Nanobody design against an XRE family transcriptional regulator

The target was an XRE family transcriptional regulator from Selenomonadaceae, possibly a single domain of it.

Target sequence: MINVNKLKGKIVENGLSVADVAKAIGIGTASLYRKMNGKDETMYVKDAYAIGQLLHLTTEEMNAIFLPLISQI

Starting nanobody, numbered sequentially along the chain: QVQLQESGGGLVQPGGSLRLSCAASGSLDIILLMGWYRQTPGNQRELVATIIIFLGIRYADSLKGRFTISRENAENTVYLQMNSLKPEDTAIYYCKYVEVDDDNEKLTYWGQGTQVTVSS

The predicted pose of the binder on its target:
Amino acid sequence: MINVNKLKGKIVENGLSVADVAKAIGIGTASLYRKMNGKDETMYVKDAYAIGQLLHLTTEEMNAIFLPLISQI
Amino acid sequence: QVQLQESGGGLVQPGGSLRLSCAASGSLDIILLMGWYRQTPGNQRELVATIIIFLGIRYADSLKGRFTISRENAENTVYLQMNSLKPEDTAIYYCKYVEVDDDNEKLTYWGQGTQVTVSS
Repeated sequence: MINVNKLKGKIVENGLSVADVAKAIGIGTASLYRKMNGKDETMYVKDAYAIGQLLHLTTEEMNAIFLPLISQI
Repeated sequence: QVQLQESGGGLVQPGGSLRLSCAASGSLDIILLMGWYRQTPGNQRELVATIIIFLGIRYADSLKGRFTISRENAENTVYLQMNSLKPEDTAIYYCKYVEVDDDNEKLTYWGQGTQVTVSS
């Protein structure tokens, strides 16, 4: 499960809403909420990458938010 | 179909330096890992250095400070700068890429290897 609170904090810091992020990465707002909360949808590495690019996240911030996606490399 | 090609190996005197590069031919999706491993006859491939998406750079403990891994951000090319080379560094050096596709499936690629020989 990703760090949803830190992700939401970064979204707000960038002046965006979850809906804005969903639109920018090409998915539905409900789908992004389900991916963020781990309900019935998986946050894929491509989703995390797209979000990180949109929000200009550092490697450290990406790790802090999305660690479970990369823990088994 | 992706193929990896190493270059920059060769023969060098102790204390010398080499710079290895690895280029991917073909299209890759998202690269989770780019890195270097090395192998001597009769032994398993051992970690030298890797760059892992969202996590950063790792080195084998014994090589920290002598070897530096880097990448070009806009290209799928990884480099290994090897300084202060010792005879113990003689090995075949392999690059490794791990990608994730649109279905979140991991695919591993290895290069064919480049010989590094450090001799007096």

All structures and binding effects described here were predicted by computation, and none was measured in a laboratory.

Design 1. The binder received p.Phe54Leu and p.Gly56Leu in CDR2. Phe54 had rested against target Ala48, Met62, Phe66 and Ile70, while Gly56 had no lasting contact. The design ranked worse than its parent, the starting nanobody. No reliable pose emerged, so lost aromatic surface was only one possible cause.

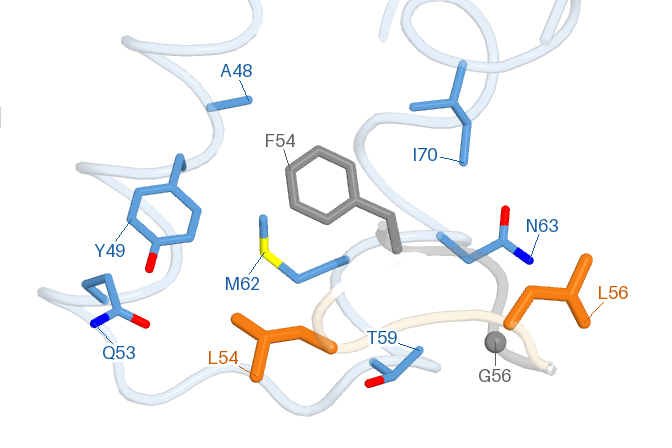
Mutations p.Phe54Leu and p.Gly56Leu overlaid on the parent's pose near target Tyr49, Met62 and Ile70, with old side chains gray, new ones orange and target residues blue. Dashes in these pictures mark polar contacts in a single prediction; a bond that most other predictions lack is treated as absent in the text.

Design 2. Mutation p.Phe54Tyr added a hydroxyl to the same ring, and p.Lys106Glu reversed a CDR3 charge that grazed target Gln72 and Ile73. The pair was predicted to diminish binding and was dropped. The pose was again uncertain, though either polar group might have suited its greasy surroundings poorly.

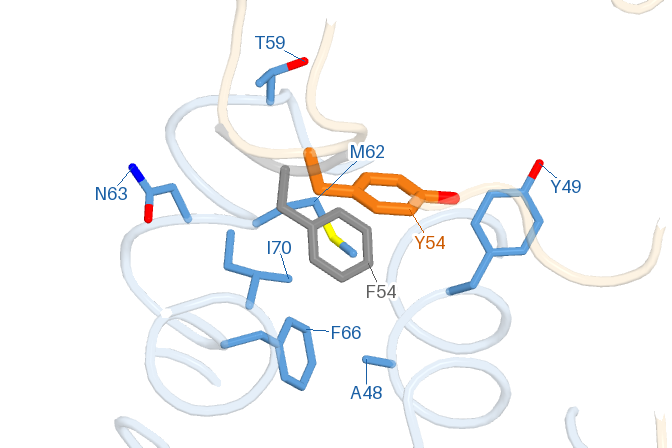
Mutation p.Phe54Tyr overlaid on the parent's pose near target Met62, Phe66 and Ile70.

Design 3. Mutations p.Leu55Gly and p.Lys106Tyr replaced peripheral residues: Leu55 brushed target Asn63 and Ile70, and Lys106 brushed Gln72 and Ile73. This design ranked better and became the parent. Tyr106 settled against target Ile73, and binder Ile52 reached Ile70. Added hydrophobic contact or a more flexible CDR2 could have helped.

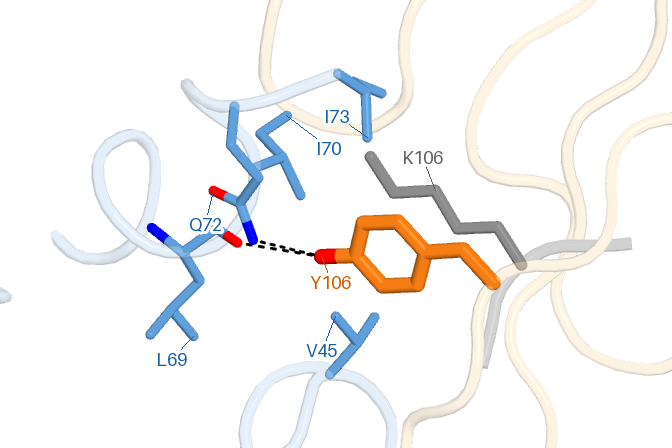
Mutation p.Lys106Tyr near target Leu69, Gln72 and Ile73.

Design 4. Mutation p.Phe54Trp enlarged the ring lying against target Met62, Asn63, Phe66 and Ile70, at a position whose backbone hydrogen-bonded to Asn63. It was predicted to boost binding greatly and was kept. Trp54 retained the hydrophobic contacts, bonding to Asn63 through its side chain and to target Thr59 through its backbone. Binder Asp102 also gained a salt bridge to target Lys46. The indole probably suited this site by combining a broad face with a hydrogen-bond donor.

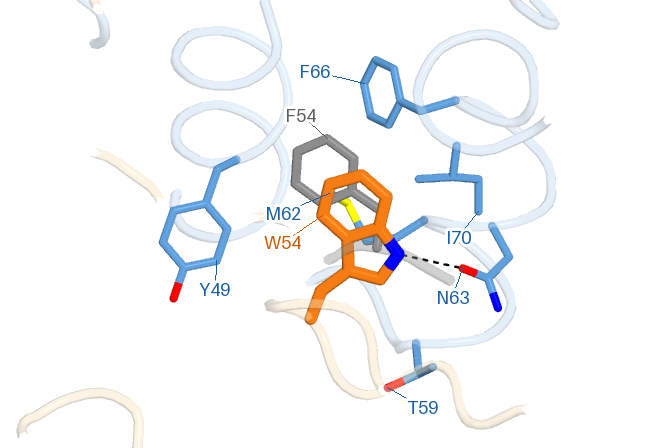
Mutation p.Phe54Trp near target Thr59, Met62, Asn63 and Phe66, with the old binder overlaid on the new pose.

Design 5. Mutations p.Leu32Ile and p.Ile53Thr altered a CDR1 leucine touching target Val45, Ile70 and Ile73, and a CDR2 isoleucine touching target Tyr49. The result ranked far worse, and the parent stayed. Ile32 held only Ile73, Thr53 still met Tyr49, and binder Trp54 lost its hydrogen bonds. Either substitution may have shifted the loops.

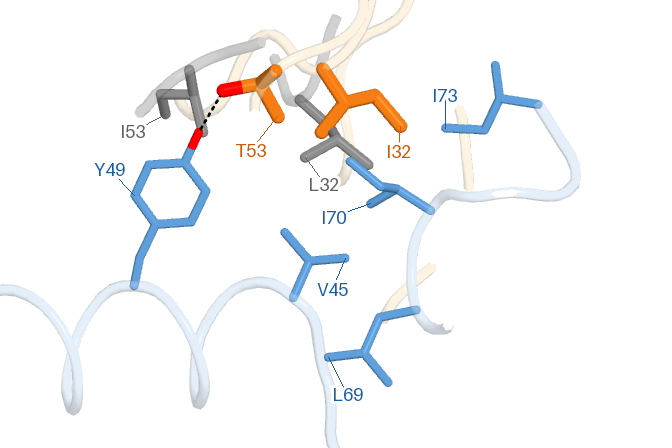
Mutations p.Leu32Ile and p.Ile53Thr near target Val45, Tyr49, Ile70 and Ile73.

Design 6. Mutation p.Gly55Pro replaced a glycine that skimmed target Thr59. Predicted binding diminished sharply, so glycine remained. Pro55 made a backbone hydrogen bond to target Tyr49, but binder Trp54 lost its bond to Thr59. Proline's rigid backbone probably distorted the loop presenting the tryptophan.

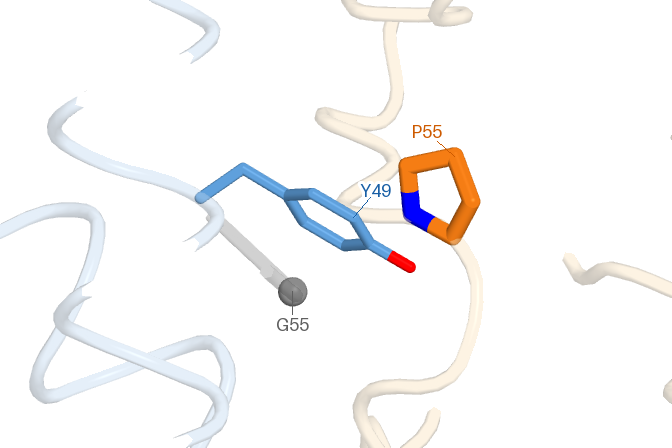
Mutation p.Gly55Pro near target Tyr49, with the old binder overlaid on the new pose.

Design 7. Mutations p.Leu33Tyr and p.Lys96Val converged on target Ile73, which Leu33 pressed against and Lys96 only grazed. They ranked far worse and were discarded. Tyr33 kept the contact and Val96 made none, while binder Leu32 lost target Ile70 and binder Tyr106 lost target Val45. The bulkier ring may have displaced its neighbors, although the valine could also have contributed.

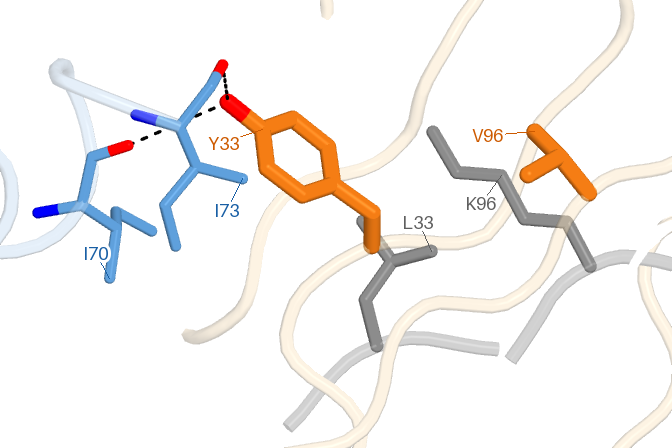
Mutations p.Leu33Tyr and p.Lys96Val near target Ile70 and Ile73.

Design 8. Mutations p.Ile53Leu and p.Leu107Ile exchanged isomers. Ile53 leaned on target Tyr49, whereas Leu107 had no persistent target contact. Together they were predicted to boost binding, giving a new parent. Both positions kept their previous contact pattern, leaving the gain unexplained, though leucine may have fitted the aromatic ring more closely.

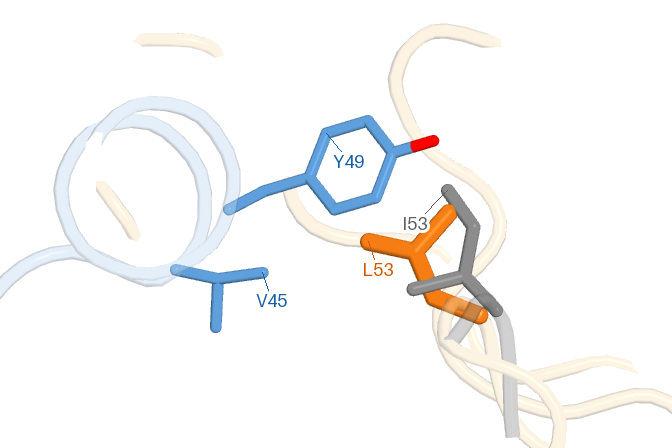
Mutation p.Ile53Leu near target Val45 and Tyr49.

Design 9. Mutation p.Leu32Ile returned alongside p.Tyr106Leu. Leu32 spanned target Val45, Ile70 and Ile73, while Tyr106 touched Val45 and Ile73 and hydrogen-bonded to the backbone of target Leu69. The design ranked far worse and was set aside. Ile32 lost Ile70, Leu106 disengaged, and binder Trp54 left target Thr59. Hydrophobicity alone apparently could not replace the original shapes and hydroxyl.

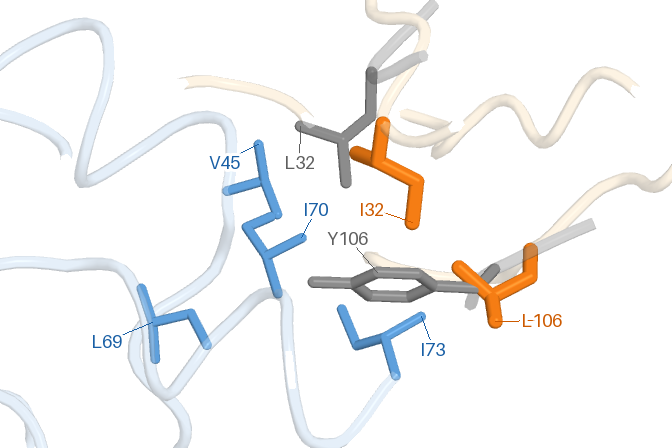
Mutations p.Leu32Ile and p.Tyr106Leu near target Val45, Leu69, Ile70 and Ile73.

Design 10. Mutations p.Ile30Leu and p.Asp102Ser flanked target Lys46. Ile30 lay against it, and Asp102 held it by a salt bridge and a backbone hydrogen bond. The ranking hardly moved, and the parent stood. Leu30 added target Val45, while Ser102 only brushed target Tyr44 and Lys46. The changes either offset each other or both mattered little.

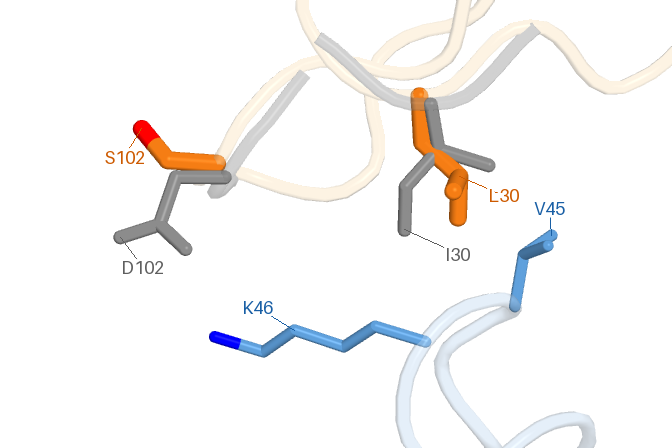
Mutations p.Ile30Leu and p.Asp102Ser near target Val45 and Lys46.

Design 11. Mutation p.Asp102Ser alone removed the charge paired with target Lys46. Predicted binding was essentially unchanged, and aspartate stayed. Serine again made only glancing contact, so the salt bridge appeared dispensable. Such pairs often contribute little when water competes for both charges.

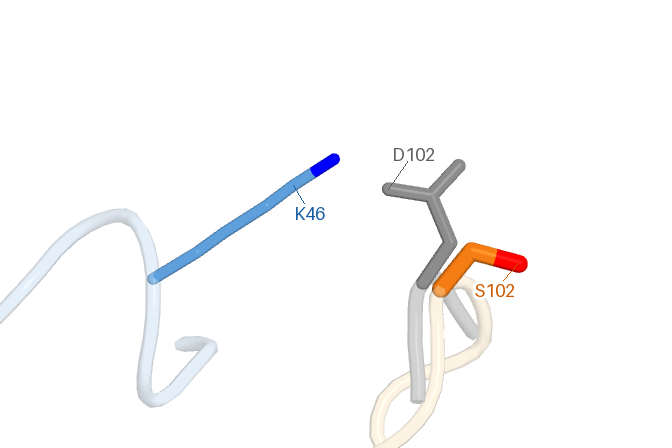
Mutation p.Asp102Ser near target Lys46.

Design 12. Mutation p.Ile30Leu, at the CDR1 contact with target Lys46, was combined with p.Ile31Val, at a residue without regular target contact. The design ranked level with the parent and was not adopted. Leu30 reached target Val45 as well, and Val31 stayed uninvolved. Both positions seemed to tolerate conservative swaps.

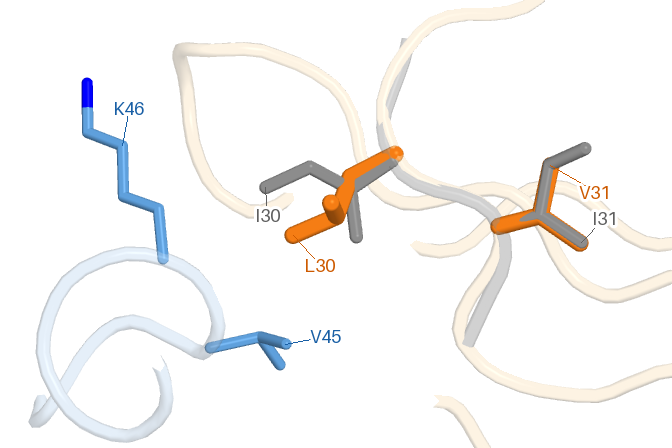
Mutations p.Ile30Leu and p.Ile31Val near target Val45 and Lys46.

Design 13. Mutation p.Trp54Phe shrank the residue that contacted target Thr59, Met62, Phe66 and Ile70 and hydrogen-bonded to Thr59 and Asn63. It was predicted to diminish binding greatly, so tryptophan was retained. Phe54 kept most hydrophobic contacts and gained target Ala48, but lost Thr59 and bonded to Asn63 only through its backbone. This supported a role for the indole's size and NH group.

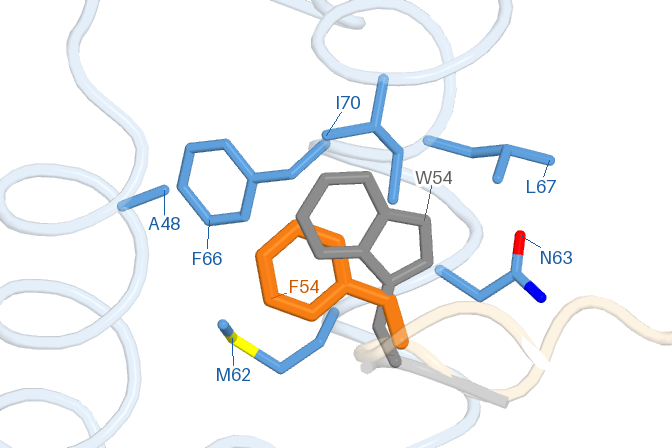
Mutation p.Trp54Phe near target Ala48, Met62, Asn63 and Phe66, with the old binder overlaid on the new pose.

Design 14. Mutations p.Ile31Val and p.Asp102Ser trimmed a noncontacting isoleucine and the aspartate bridging to target Lys46. The design ranked about the same, leaving the parent in place. Val31 remained free of the target and Ser102 skimmed Tyr44 and Lys46, again suggesting that neither position bore much load.

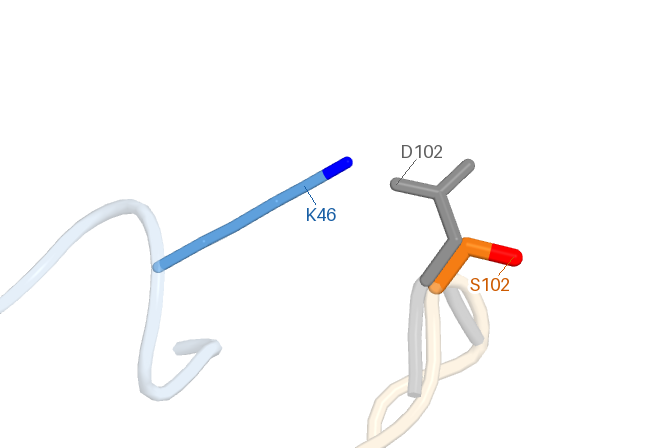
Mutation p.Asp102Ser near target Lys46.

Design 15. Mutation p.Leu32Tyr enlarged the leucine against target Val45, Ile70 and Ile73, while p.Tyr106Phe removed the hydroxyl bonded to target Leu69. The pair ranked far worse and was rejected. Tyr32 kept its contacts and added hydrogen bonds to the backbone of Leu69 and Ile70. However, Phe106 held only Ile73, and binder Trp54 left target Thr59. The new bonds apparently did not repay the disruption.

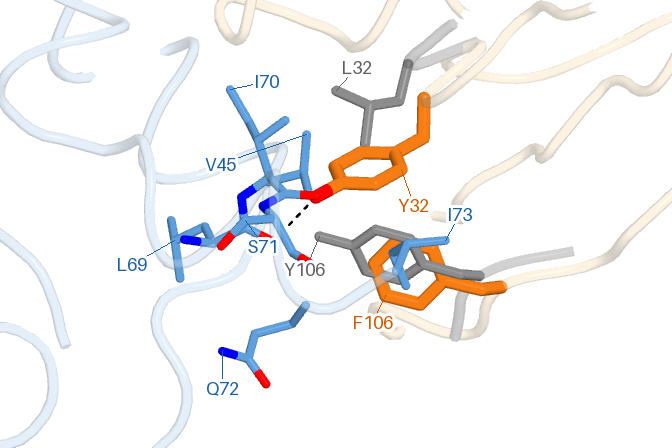
Mutations p.Leu32Tyr and p.Tyr106Phe near target Val45, Leu69, Ile70 and Ile73.

Design 16. Mutations p.Ile30Glu and p.Gly56Asn placed polar groups where Ile30 met target Lys46 and Gly56 grazed target Thr59. Predicted binding diminished, and neither was kept. Glu30 formed no stable contact despite the opposite charges, and Asn56 only brushed Thr59 and Asn63. Lost nonpolar contact or a less accommodating CDR2 could have been responsible.

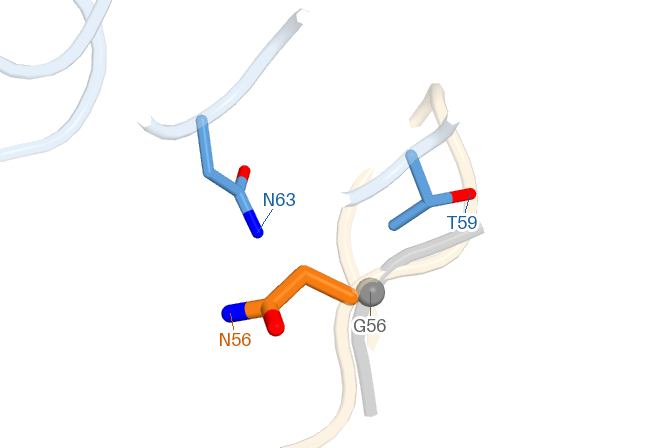
Mutation p.Gly56Asn near target Thr59 and Asn63.

Design 17. Mutation p.Val100Leu lengthened a CDR3 side chain that sat against target Val45. It ranked far worse, so valine stayed. The complex could not be modelled reliably, which left crowding around Val45 a tentative explanation.

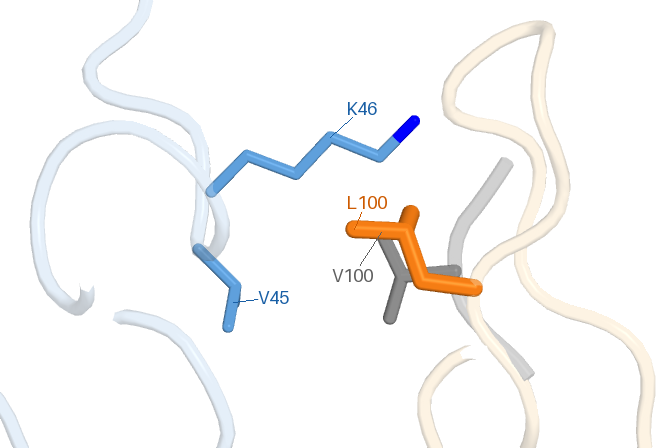
Mutation p.Val100Leu near target Val45 and Lys46.

Design 18. Mutation p.Ile52Lys put a charge where isoleucine touched target Ile70. It was predicted to diminish binding severely and was dropped. Lys52 hydrogen-bonded to the Ile70 backbone and reached target Ile73, but binder Leu32 lost target Val45 and binder Trp54 lost target Thr59. A long, charged side chain probably disturbed this hydrophobic cluster.

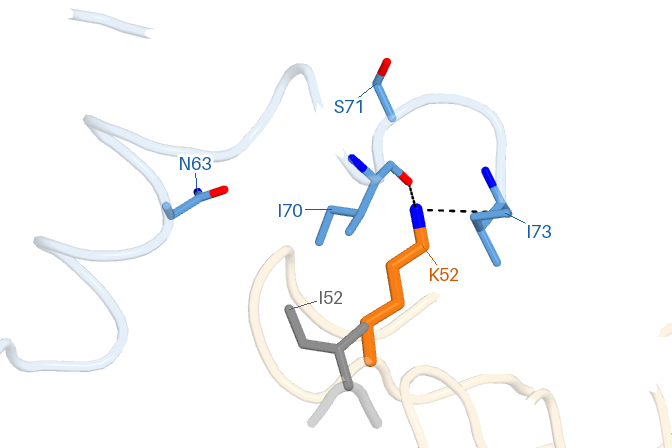
Mutation p.Ile52Lys near target Asn63, Ile70 and Ile73.

Design 8 was the best overall, ranking far better than the start with a confidently predicted interface. It carried p.Ile53Leu, p.Phe54Trp, p.Leu55Gly, p.Lys106Tyr and p.Leu107Ile.

Final sequence: QVQLQESGGGLVQPGGSLRLSCAASGSLDIILLMGWYRQTPGNQRELVATIILWGGIRYADSLKGRFTISRENAENTVYLQMNSLKPEDTAIYYCKYVEVDDDNEYITYWGQGTQVTVSS

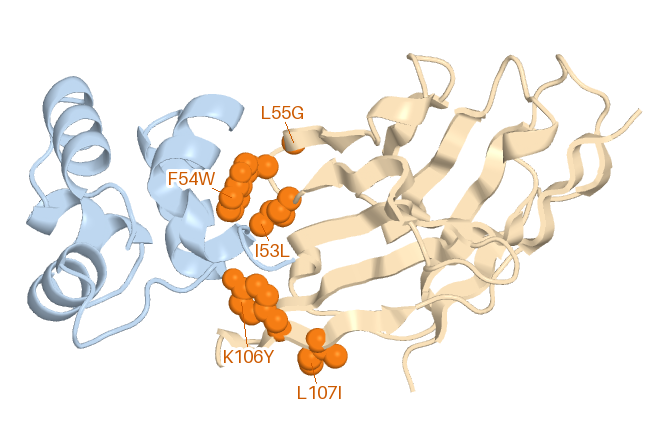
The final complex, with the target pale blue, the binder pale orange and side chains differing from the start as orange spheres.

The predictions favored a binder that covered the target's largely helical, hydrophobic surface with closely fitted side chains. The clearest preference was tryptophan at binder position 54, against target Met62, Phe66 and Ile70 and hydrogen-bonded to Thr59 and Asn63. Single mutations also favored glycine over proline at 55, isoleucine over lysine at 52, and valine over leucine at 100.

Paired mutations supported, less directly, binder Leu32, Leu33 and Tyr106 around the target's Val45, Ile70 and Ile73 patch, and binder Leu53 against target Tyr49. Binder positions 30 and 31 accepted similar aliphatic residues, and the charge at 102 was optional. The predictions argued against stiffening CDR2, adding bulk or charge near the hydrophobic patch, and accepting new hydrogen bonds at the expense of the tryptophan's fit.